# Antibody Fv design against a Flavobacterium psychrophilum T9SS protein

The target was the T9SS type A sorting domain-containing protein from Flavobacterium psychrophilum.

Target sequence, possibly a single domain of the protein: MVQVTDSHIYLNKPISEIDITIFDTFGKLIYQTKTDGKDLELSIPNLASGLYIVKLNSKEQTETLKFLEQ

Starting Fv, numbered sequentially along each chain: VH: QVQLQQPGAELVKPGASVKLSCKASGYTFTDYLMNWVKQRPGQGLEWIGNIEPRLGYAHYNEKFKNKATLTVDTSSSTAYMQLSSLTSDDSAVYYCANGWGAFAYWGQGTLVTVSA VL: DIVMTQAAPSVPVTPGESVSISCRSSKSLQFYPNINLLYWFLQRPGQSPQLLIYRASNRYSGVPDRFSGSGSGTAFTLRISRVEAEDVGVYYCLQGEDMPLTFGAGTKLELK

Structure prediction before any mutation:
């Protein structure tokens, strides 16, 4: 499971070649990064308070998560 | 001003493929998810899928994964949907819409007619 | 898939009346207290759908305040006070909680 809090993304397990995109509730791209699968914790910029959508894209699968930044 | 421009109509034969276009203007194309929605004549709306224009990743409604292929051309700010192996069930209006859930901007739709 | 149900396929109305259009989901759309991922659209005859309400209760820019959304969890209502002739069309709810995004079947508002 992937978790986003305190300006970080936490991964449950190493996953190779993940593209991570964060969108606001209107679908506007806010942030994009890429991991090589060795890090279980990634920093992201401080986001304004609000609801966000995180997409995790790899060769194996795509996941979509929602989180609230307070 | 934001605009999503789609051709008005396409007439195609059964078994063929068609590639529908959606040209965006008035905003940064790579900054917004692009969605495709089907509406059969006199019927409701079905979400087909979306694409992230910056990276090209598409997510499909399972119902459409063997029918539709979503792509983008970022240099022309244009999203595409190819529909394959057309049958009469594919005759519909197809809309593009940007966003997530809150689809604030829609194209005018392309009427696809599949006819022998 | 989340099934969205709009039980009334049509609702007849006289201009000036107030009406309510219902939408139910097969799964809770409440992501967080006071945040429900439910959206309302109007499609007027011959036009593309247009966004009216986002996250259950927020009017999109330019939408008249006679439109209001309410509800949470699995039950939602769009209320139109003092219906005008231009409000005629089909109203759709959409859920944004899970992929695939799914619409209700629509409720047609028509003049008596």
């Amino acid at each position: 499971m992937v978790q986003v809090t305190d300006s970080h993304i936490y991964l449950n397990k190493p996953i190779s070649e993940i593209d991570i995109t964060i969108f606001d509730t209107f679908g506007k791209l806010i942030y994009q990064t890429k991991t090589d699968g060795k890090d279980l914790e990634l920093s992201i910029p401080n986001l304004a308070s609000g609801l966000y959508i995180v997409k995790l894209n790899s060769k194996e699968q795509t996941e979509t998560l929602k989180f609230l930044e307070q | 001003q934001v605009q999503l421009q789609q051709p008005g109509a396409e007439l195609v034969k059964p078994g063929a493929s068609v590639k529908l276009s959606c040209k965006a203007s008035g905003y940064t194309f790579t900054d917004y998810l692009m969605n495709w929605v089907k509406q059969r004549p006199g019927q409701g709306l079905e979400w087909i899928g979306n694409i992230e224009p910056r990276l090209g990743y598409a997510h499909y409604n399972e119902k459409f994964k063997n029918k539709a292929t979503l792509t983008v051309d970022t240099s022309s700010s244009t999203a595409y949907m190819q529909l394959s192996s057309l049958t009469s069930d594919d005759s519909a209006v197809y809309y593009c819409a940007n966003g997530w859930g809150a689809f604030a901007y829609w194209g005018q739709g392309t009427l696809v007619t599949v006819s022998a | 898939d989340i099934v969205m149900t709009q039980a009334a396929p049509s609702v007849p109305v006289t201009p000036g009346e107030s009406v309510s259009i219902s939408c139910r989901s097969s799964k809770s759309l409440q992501f967080y207290p006071n945040i429900n991922l439910l959206y309302w659209f109007l499609q007027r005859p011959g036009q593309s759908p247009q966004l009216l309400i986002y996250r259950a209760s927020n009017r999109y820019s330019g939408v008249p305040d006679r439109f209001s959304g309410s509800g949470s969890g699995t039950a939602f209502t769009l209320r139109i006070s003092r219906v005008e002739a231009e409000d005629v069309g089909v109203y759709y709810c959409l859920q944004g909680e899970d992929m695939p995004l799914t619409f209700g079947a629509g409720t047609k508002l028509e003049l008596k």

Every structure and binding outcome described here was computed, and nothing was measured.

## Heavy-chain CDR-H2 and CDR-H3

The first design, with tryptophan in place of heavy-chain Glu52, was predicted to bind far more weakly than the starting Fv, which served as the baseline. This CDR-H2 glutamate had hydrogen-bonded to target Thr21 and Asn57 and rested against Thr21, Phe23 and Lys55. The variant could not be placed reliably on the target, but a bulky indole probably neither fitted the site nor replaced the carboxylate's hydrogen bonds.

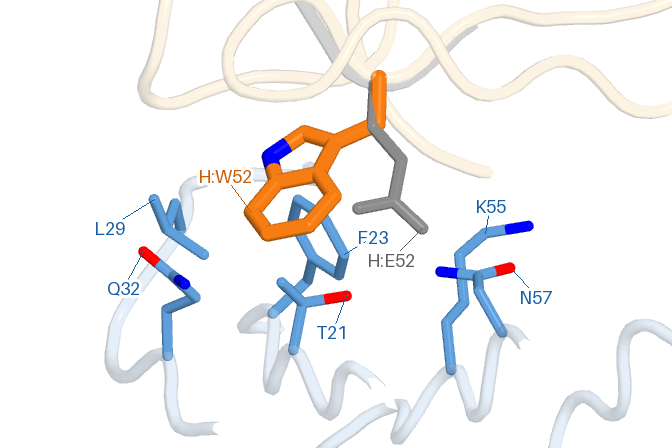
Tryptophan (orange) in place of heavy-chain Glu52 (gray), overlaid on the baseline pose, with target residues including Thr21, Phe23, Lys55 and Asn57 in blue. Here and below, any dashes link polar atoms that lie close in one sampled model; only those that persist from model to model count as bonds in the text.

Aspartate in place of heavy-chain Glu52 was predicted to impair binding. No dependable pose emerged to show its contacts. Aspartate keeps the charge but is one methylene shorter, so reaching target Thr21 and Asn57 may have required the full length of glutamate.

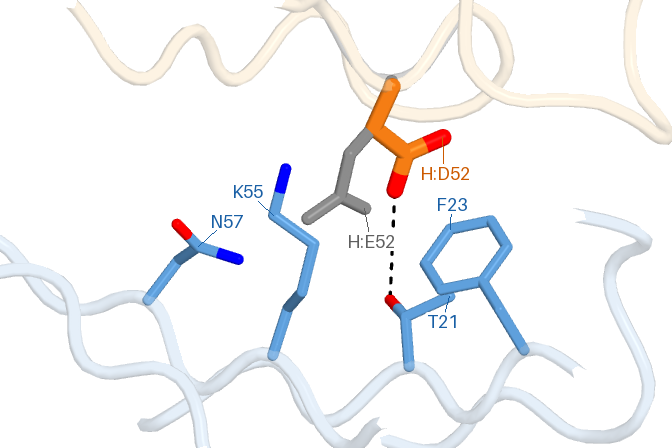
Aspartate in place of heavy-chain Glu52, with target Thr21, Phe23, Lys55 and Asn57.

With alanine in place of heavy-chain Leu55, the Fv was predicted to bind more weakly. The leucine, also in CDR-H2, had lain against Asp19 and Gln32 on the target's strands. A methyl group would cover less of that surface, although the variant's pose was too uncertain to confirm this explanation.

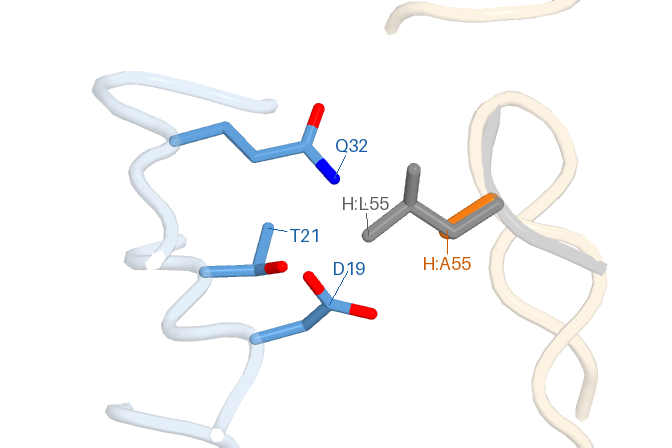
Alanine in place of heavy-chain Leu55, with target Asp19, Thr21 and Gln32.

In CDR-H3, phenylalanine in place of heavy-chain Trp100 left predicted binding about the same. Tryptophan had contacted target Ile53 and Thr64, whereas the smaller ring kept only Ile53. Aromatic contact with that hydrophobic side chain appeared to be enough. The baseline retained tryptophan.

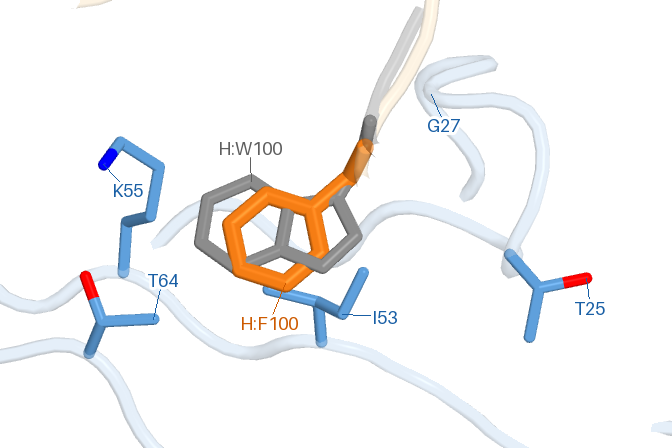
Phenylalanine in place of heavy-chain Trp100, with target residues including Ile53, Lys55 and Thr64.

Valine in place of heavy-chain Gly99 was expected to reduce affinity sharply. This CDR-H3 glycine had only grazed Phe26 and Gly27 in a target loop, and the variant gave no trustworthy pose. A branched side chain may have crowded the target loop or distorted CDR-H3.

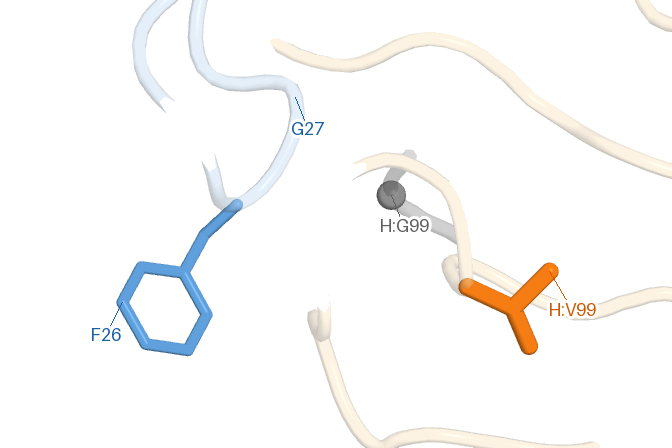
Valine in place of heavy-chain Gly99, overlaid on the baseline pose, with target Phe26 and Gly27.

A design carrying tryptophan in place of heavy-chain Leu55 was predicted to bind more weakly. Its position on the target was unresolved, as was the fate of the contacts with target Asp19 and Gln32. Since both a smaller and a larger side chain had fared worse, the site seemed to suit leucine's intermediate size.

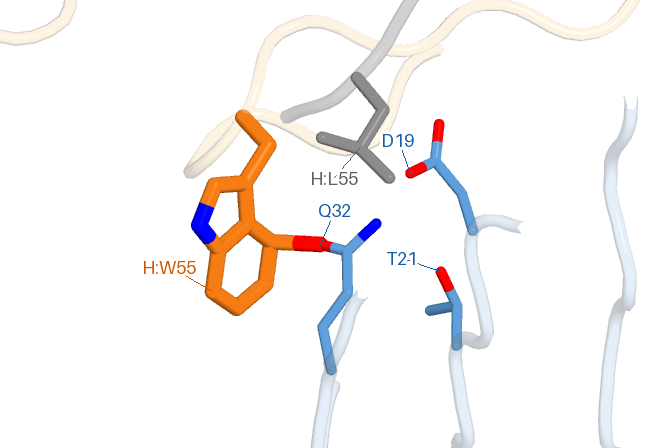
Tryptophan in place of heavy-chain Leu55, with target Asp19, Thr21 and Gln32.

## CDR-L3 and the heavy-chain loops

Glutamate in place of light-chain Met99 was predicted to improve binding. The CDR-L3 methionine had made only glancing contact with target Lys55 and Thr64. Glutamate formed a salt bridge with Lys55 and sat against Thr64, hydrogen-bonding to it. Heavy-chain Asn50 and His59 also gained hydrogen bonds to target Lys55 and Asn57, respectively.

In exchange, heavy-chain Glu52 lost its packing against target Thr21, and light-chain Glu97 lost its salt bridge with target Lys66. Giving a lysine and a threonine a complementary acidic partner apparently outweighed these losses. This design became the baseline.

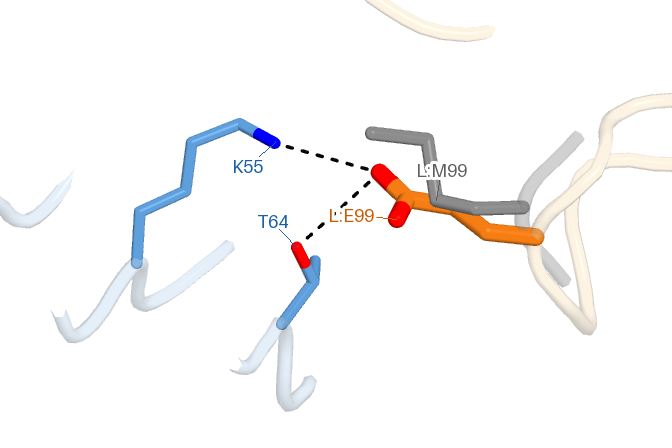
Glutamate in place of light-chain Met99, with target Lys55 and Thr64.

Asparagine in place of heavy-chain Asp31 made no appreciable difference to predicted affinity and was not kept. Either residue at this CDR-H1 position formed a backbone-to-backbone hydrogen bond with target Leu29. Such a bond does not use the side chain, which probably explained why the charge was dispensable.

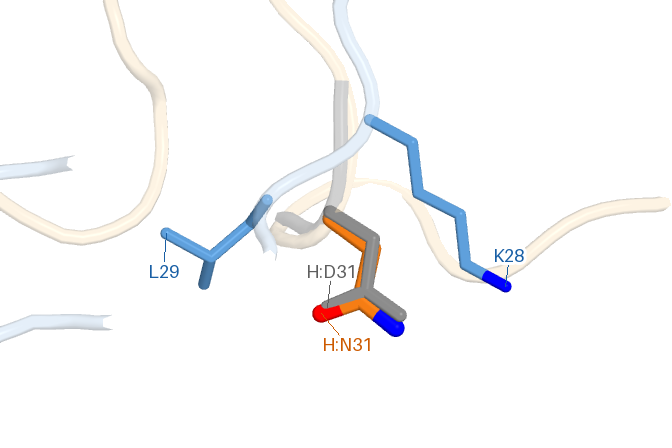
Asparagine in place of heavy-chain Asp31, with target Lys28 and Leu29.

Histidine in place of heavy-chain Leu55 was expected to reduce affinity. The histidine hydrogen-bonded to target Gln32, as did neighboring heavy-chain Arg54, but leucine's packing against target Asp19 and Gln32 disappeared. Together with the alanine and tryptophan designs, this suggested that a close aliphatic fit mattered more here than added hydrogen bonds, even against polar residues.

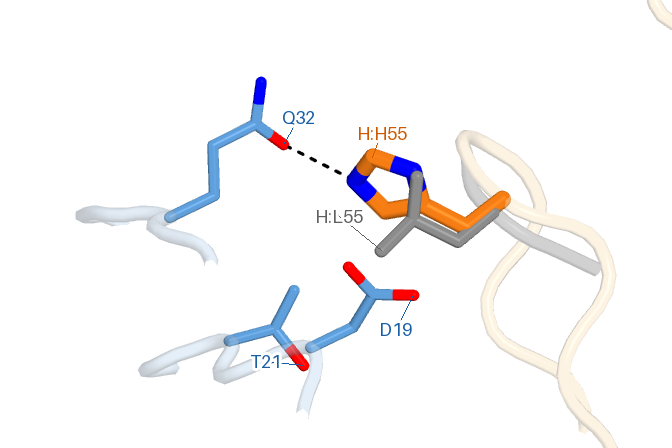
Histidine in place of heavy-chain Leu55, with target Asp19, Thr21 and Gln32.

With phenylalanine in place of light-chain Glu99, the Fv was predicted to bind much more weakly. The ring still touched target Thr64 but could neither hydrogen-bond to it nor form the salt bridge with Lys55. Target Lys55 also lost its contact with heavy-chain Leu33 and its hydrogen bond to heavy-chain Asn50, while heavy-chain Leu55 parted from target Gln32. Methionine and phenylalanine had both fallen short of glutamate, implying that charge and hydrogen bonding counted for more here than hydrophobic bulk.

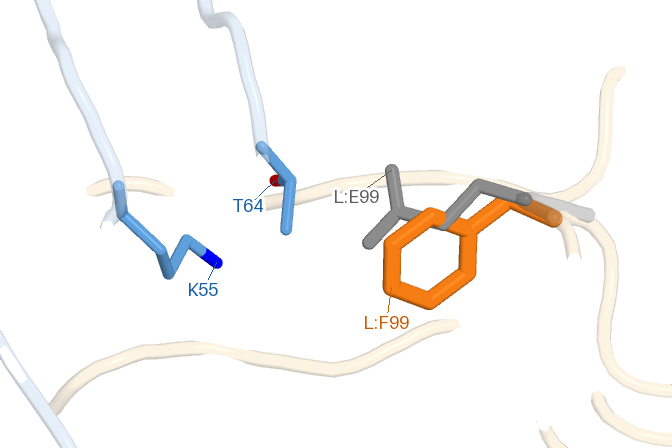
Phenylalanine in place of light-chain Glu99, with target Lys55 and Thr64.

Predicted binding held roughly steady with valine in place of heavy-chain Arg54. The CDR-H2 arginine had leaned on target Leu29, which valine scarcely reached. Heavy-chain Trp100 gained a backbone hydrogen bond with target Phe26, and light-chain Glu97 recovered its salt bridge with target Lys66. The losses included hydrogen bonds from heavy-chain Asn50 and His59 to target Lys55 and Thr64, respectively. These shifts may have offset each other, and arginine stayed in the baseline.

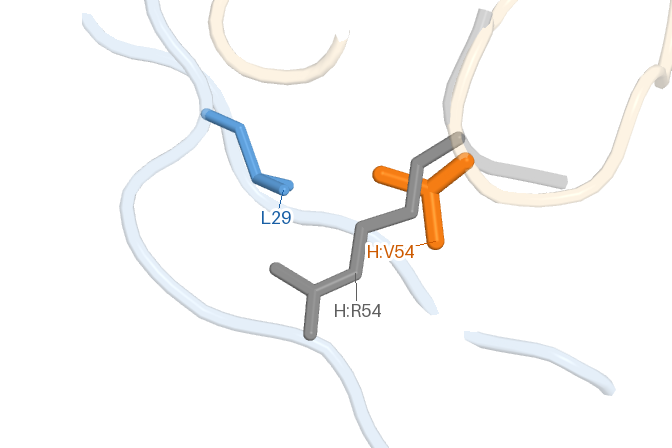
Valine in place of heavy-chain Arg54, with target Leu29.

## CDR-L1 and CDR-H1

The design with glutamate in place of light-chain Phe31 was predicted to bind more tightly. In CDR-L1, phenylalanine had rested on target Leu51, Lys66 and Phe67. Glutamate gave up Phe67 but stayed against Leu51 and Lys66, adding a salt bridge to the lysine. Light-chain Glu97 also paired with target Lys66, light-chain Leu37 reached target Leu51, and heavy-chain Trp100 made a backbone hydrogen bond with target Phe26.

Light-chain Tyr32 lost its hydrogen bond to target Gln70, and light-chain Tyr60 its contact with target Phe26. The likely advantage was that glutamate matched the lysine's charge while preserving much of the packing. The change joined light-chain Glu99 in the baseline.

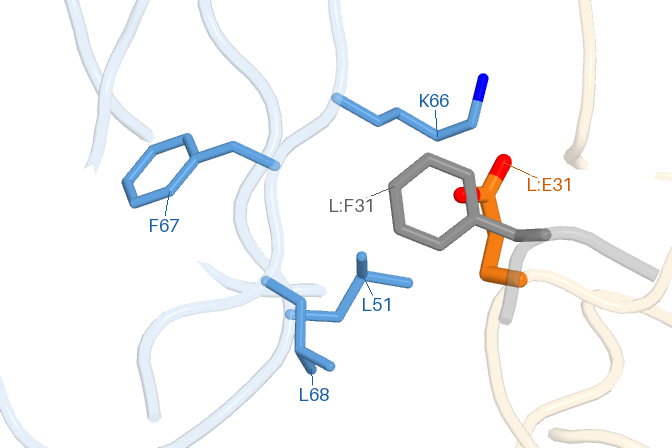
Glutamate in place of light-chain Phe31, with target Leu51, Lys66, Phe67 and Leu68.

Serine in place of heavy-chain Leu33 was predicted to impair binding severely. The CDR-H1 leucine had nestled against target Phe23 and Lys55 while its backbone hydrogen-bonded to that of Gly27. Serine merely brushed Phe23 and Gly27. Target Thr64 also lost contacts with heavy-chain His59 and Trp100 and its hydrogen bond to light-chain Glu99. Leucine seemed to be a hydrophobic anchor, and new contacts by heavy-chain Arg54 and Trp100 did not make up for its removal.

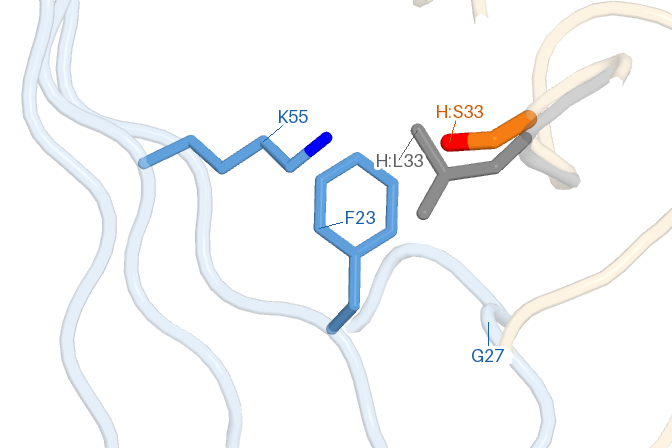
Serine in place of heavy-chain Leu33, with target Phe23, Gly27 and Lys55.

Leucine in place of light-chain Tyr32 was expected to leave affinity essentially unchanged. Both side chains lay against target Leu68. Tyrosine's hydrogen bond to target Gln70 was already absent from the baseline, so another hydrophobic residue could plausibly do the remaining job. The change was not carried forward.

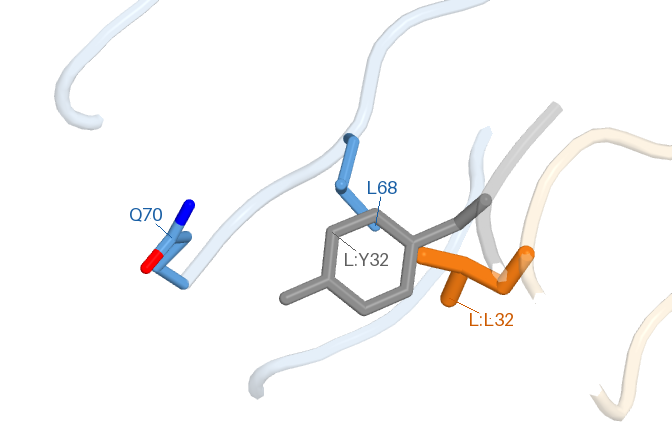
Leucine in place of light-chain Tyr32, with target Leu68 and Gln70.

## CDR-H2 and CDR-L3 along the target's strands

Arginine in place of heavy-chain Tyr57 gave a design predicted to bind more weakly. Tyrosine had hydrogen-bonded to target Asp19 and covered both Asp19 and Asn57. Arginine kept the Asn57 contact but bonded to the backbone of target Ser58 and, despite its positive charge, formed no salt bridge with Asp19. Heavy-chain Asn50 and His59 lost their hydrogen bonds to target Lys55, and heavy-chain Leu55 lost contact with target Gln32. The rigid tyrosine ring may have helped seat the whole of CDR-H2.

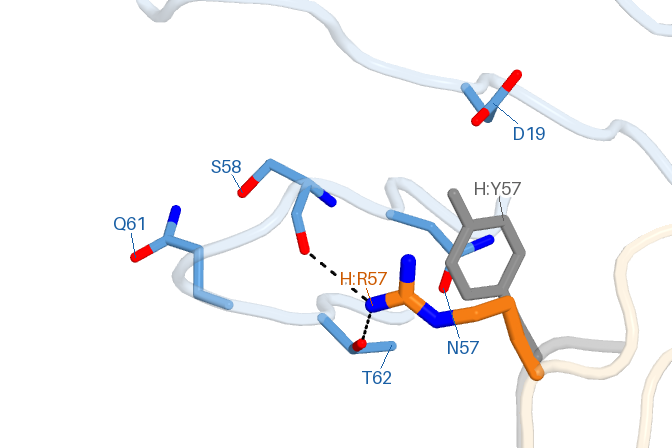
Arginine in place of heavy-chain Tyr57, with target residues including Asp19, Asn57 and Ser58.

Alanine in place of light-chain Gly96 had little effect on predicted binding. The CDR-L3 glycine had been just within reach of target Lys66, and alanine made no consistent target contact. Heavy-chain Trp100 lost touch with target Thr64, a loss also tolerated in the earlier design with phenylalanine at that position. Glycine was retained.

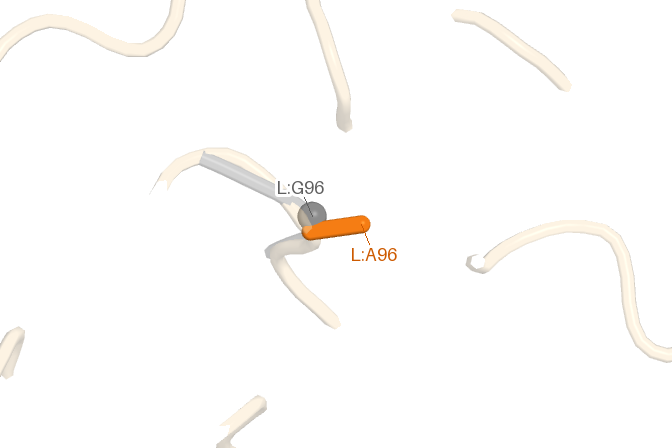
Alanine in place of light-chain Gly96, with no target residue near enough to be drawn.

With arginine in place of heavy-chain Asn50, the Fv was predicted to bind about as tightly as the baseline. Asparagine's hydrogen bond to target Lys55 disappeared, and arginine found no lasting partner on the target. Heavy-chain Leu33 lost its contact with that lysine, and heavy-chain His59 its hydrogen bonds to target Lys55 and Thr64. Possibly in compensation, heavy-chain Trp100 settled against Lys55 and light-chain Tyr32 bonded to the backbone of target Leu68. The contacts did not fully explain the neutral result, and the change was not adopted.

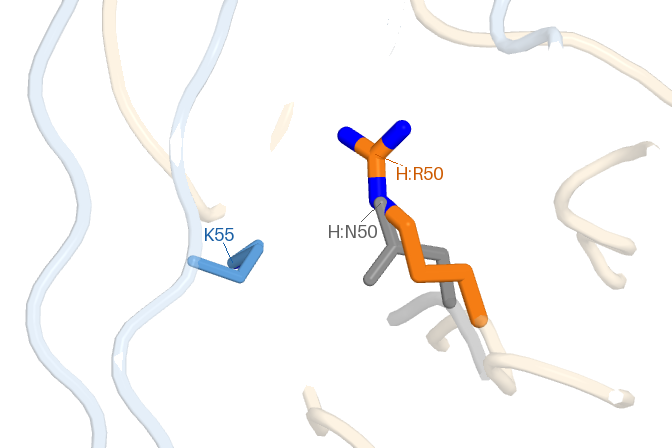
Arginine in place of heavy-chain Asn50, with target Lys55.

## The whole interface

The best design overall carried glutamate in place of both light-chain Phe31 and light-chain Met99, with the heavy chain unchanged. It was predicted to bind far more tightly than the starting Fv, and its interface was modelled with moderate confidence.

Its sequence was: VH: QVQLQQPGAELVKPGASVKLSCKASGYTFTDYLMNWVKQRPGQGLEWIGNIEPRLGYAHYNEKFKNKATLTVDTSSSTAYMQLSSLTSDDSAVYYCANGWGAFAYWGQGTLVTVSA VL: DIVMTQAAPSVPVTPGESVSISCRSSKSLQEYPNINLLYWFLQRPGQSPQLLIYRASNRYSGVPDRFSGSGSGTAFTLRISRVEAEDVGVYYCLQGEDEPLTFGAGTKLELK

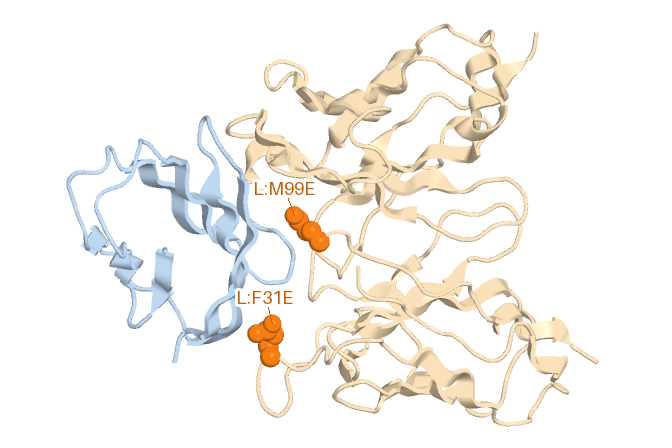
The final complex, with the target in pale blue, the Fv in pale orange and the changed side chains, light-chain Glu31 and Glu99, as orange spheres.

The predictions favored acidic side chains facing the lysines on the target's strands. Light-chain Glu99 engaged target Lys55 and Thr64, while light-chain Glu31, Glu97 and Asp98 gathered around target Lys66.

On the heavy chain, they favored hydrophobic Leu33 against target Phe23 and Lys55, the long carboxylate of Glu52 at target Thr21 and Asn57, medium-sized Leu55 over target Asp19 and Gln32, and Tyr57 bonded to target Asp19. Glycine was preferred to valine at heavy-chain position 99, and either tryptophan or phenylalanine served at heavy-chain position 100 against target Ile53. Heavy-chain positions 31, 50 and 54 and light-chain positions 32 and 96 each tolerated the one alternative tried.

The predictions argued against shortening or enlarging heavy-chain Glu52, adding bulk at heavy-chain Gly99, trading the fitted heavy-chain leucines or Tyr57 for differently sized or more polar residues, and placing a hydrophobic side chain at light-chain position 99, where glutamate could pair with target Lys55.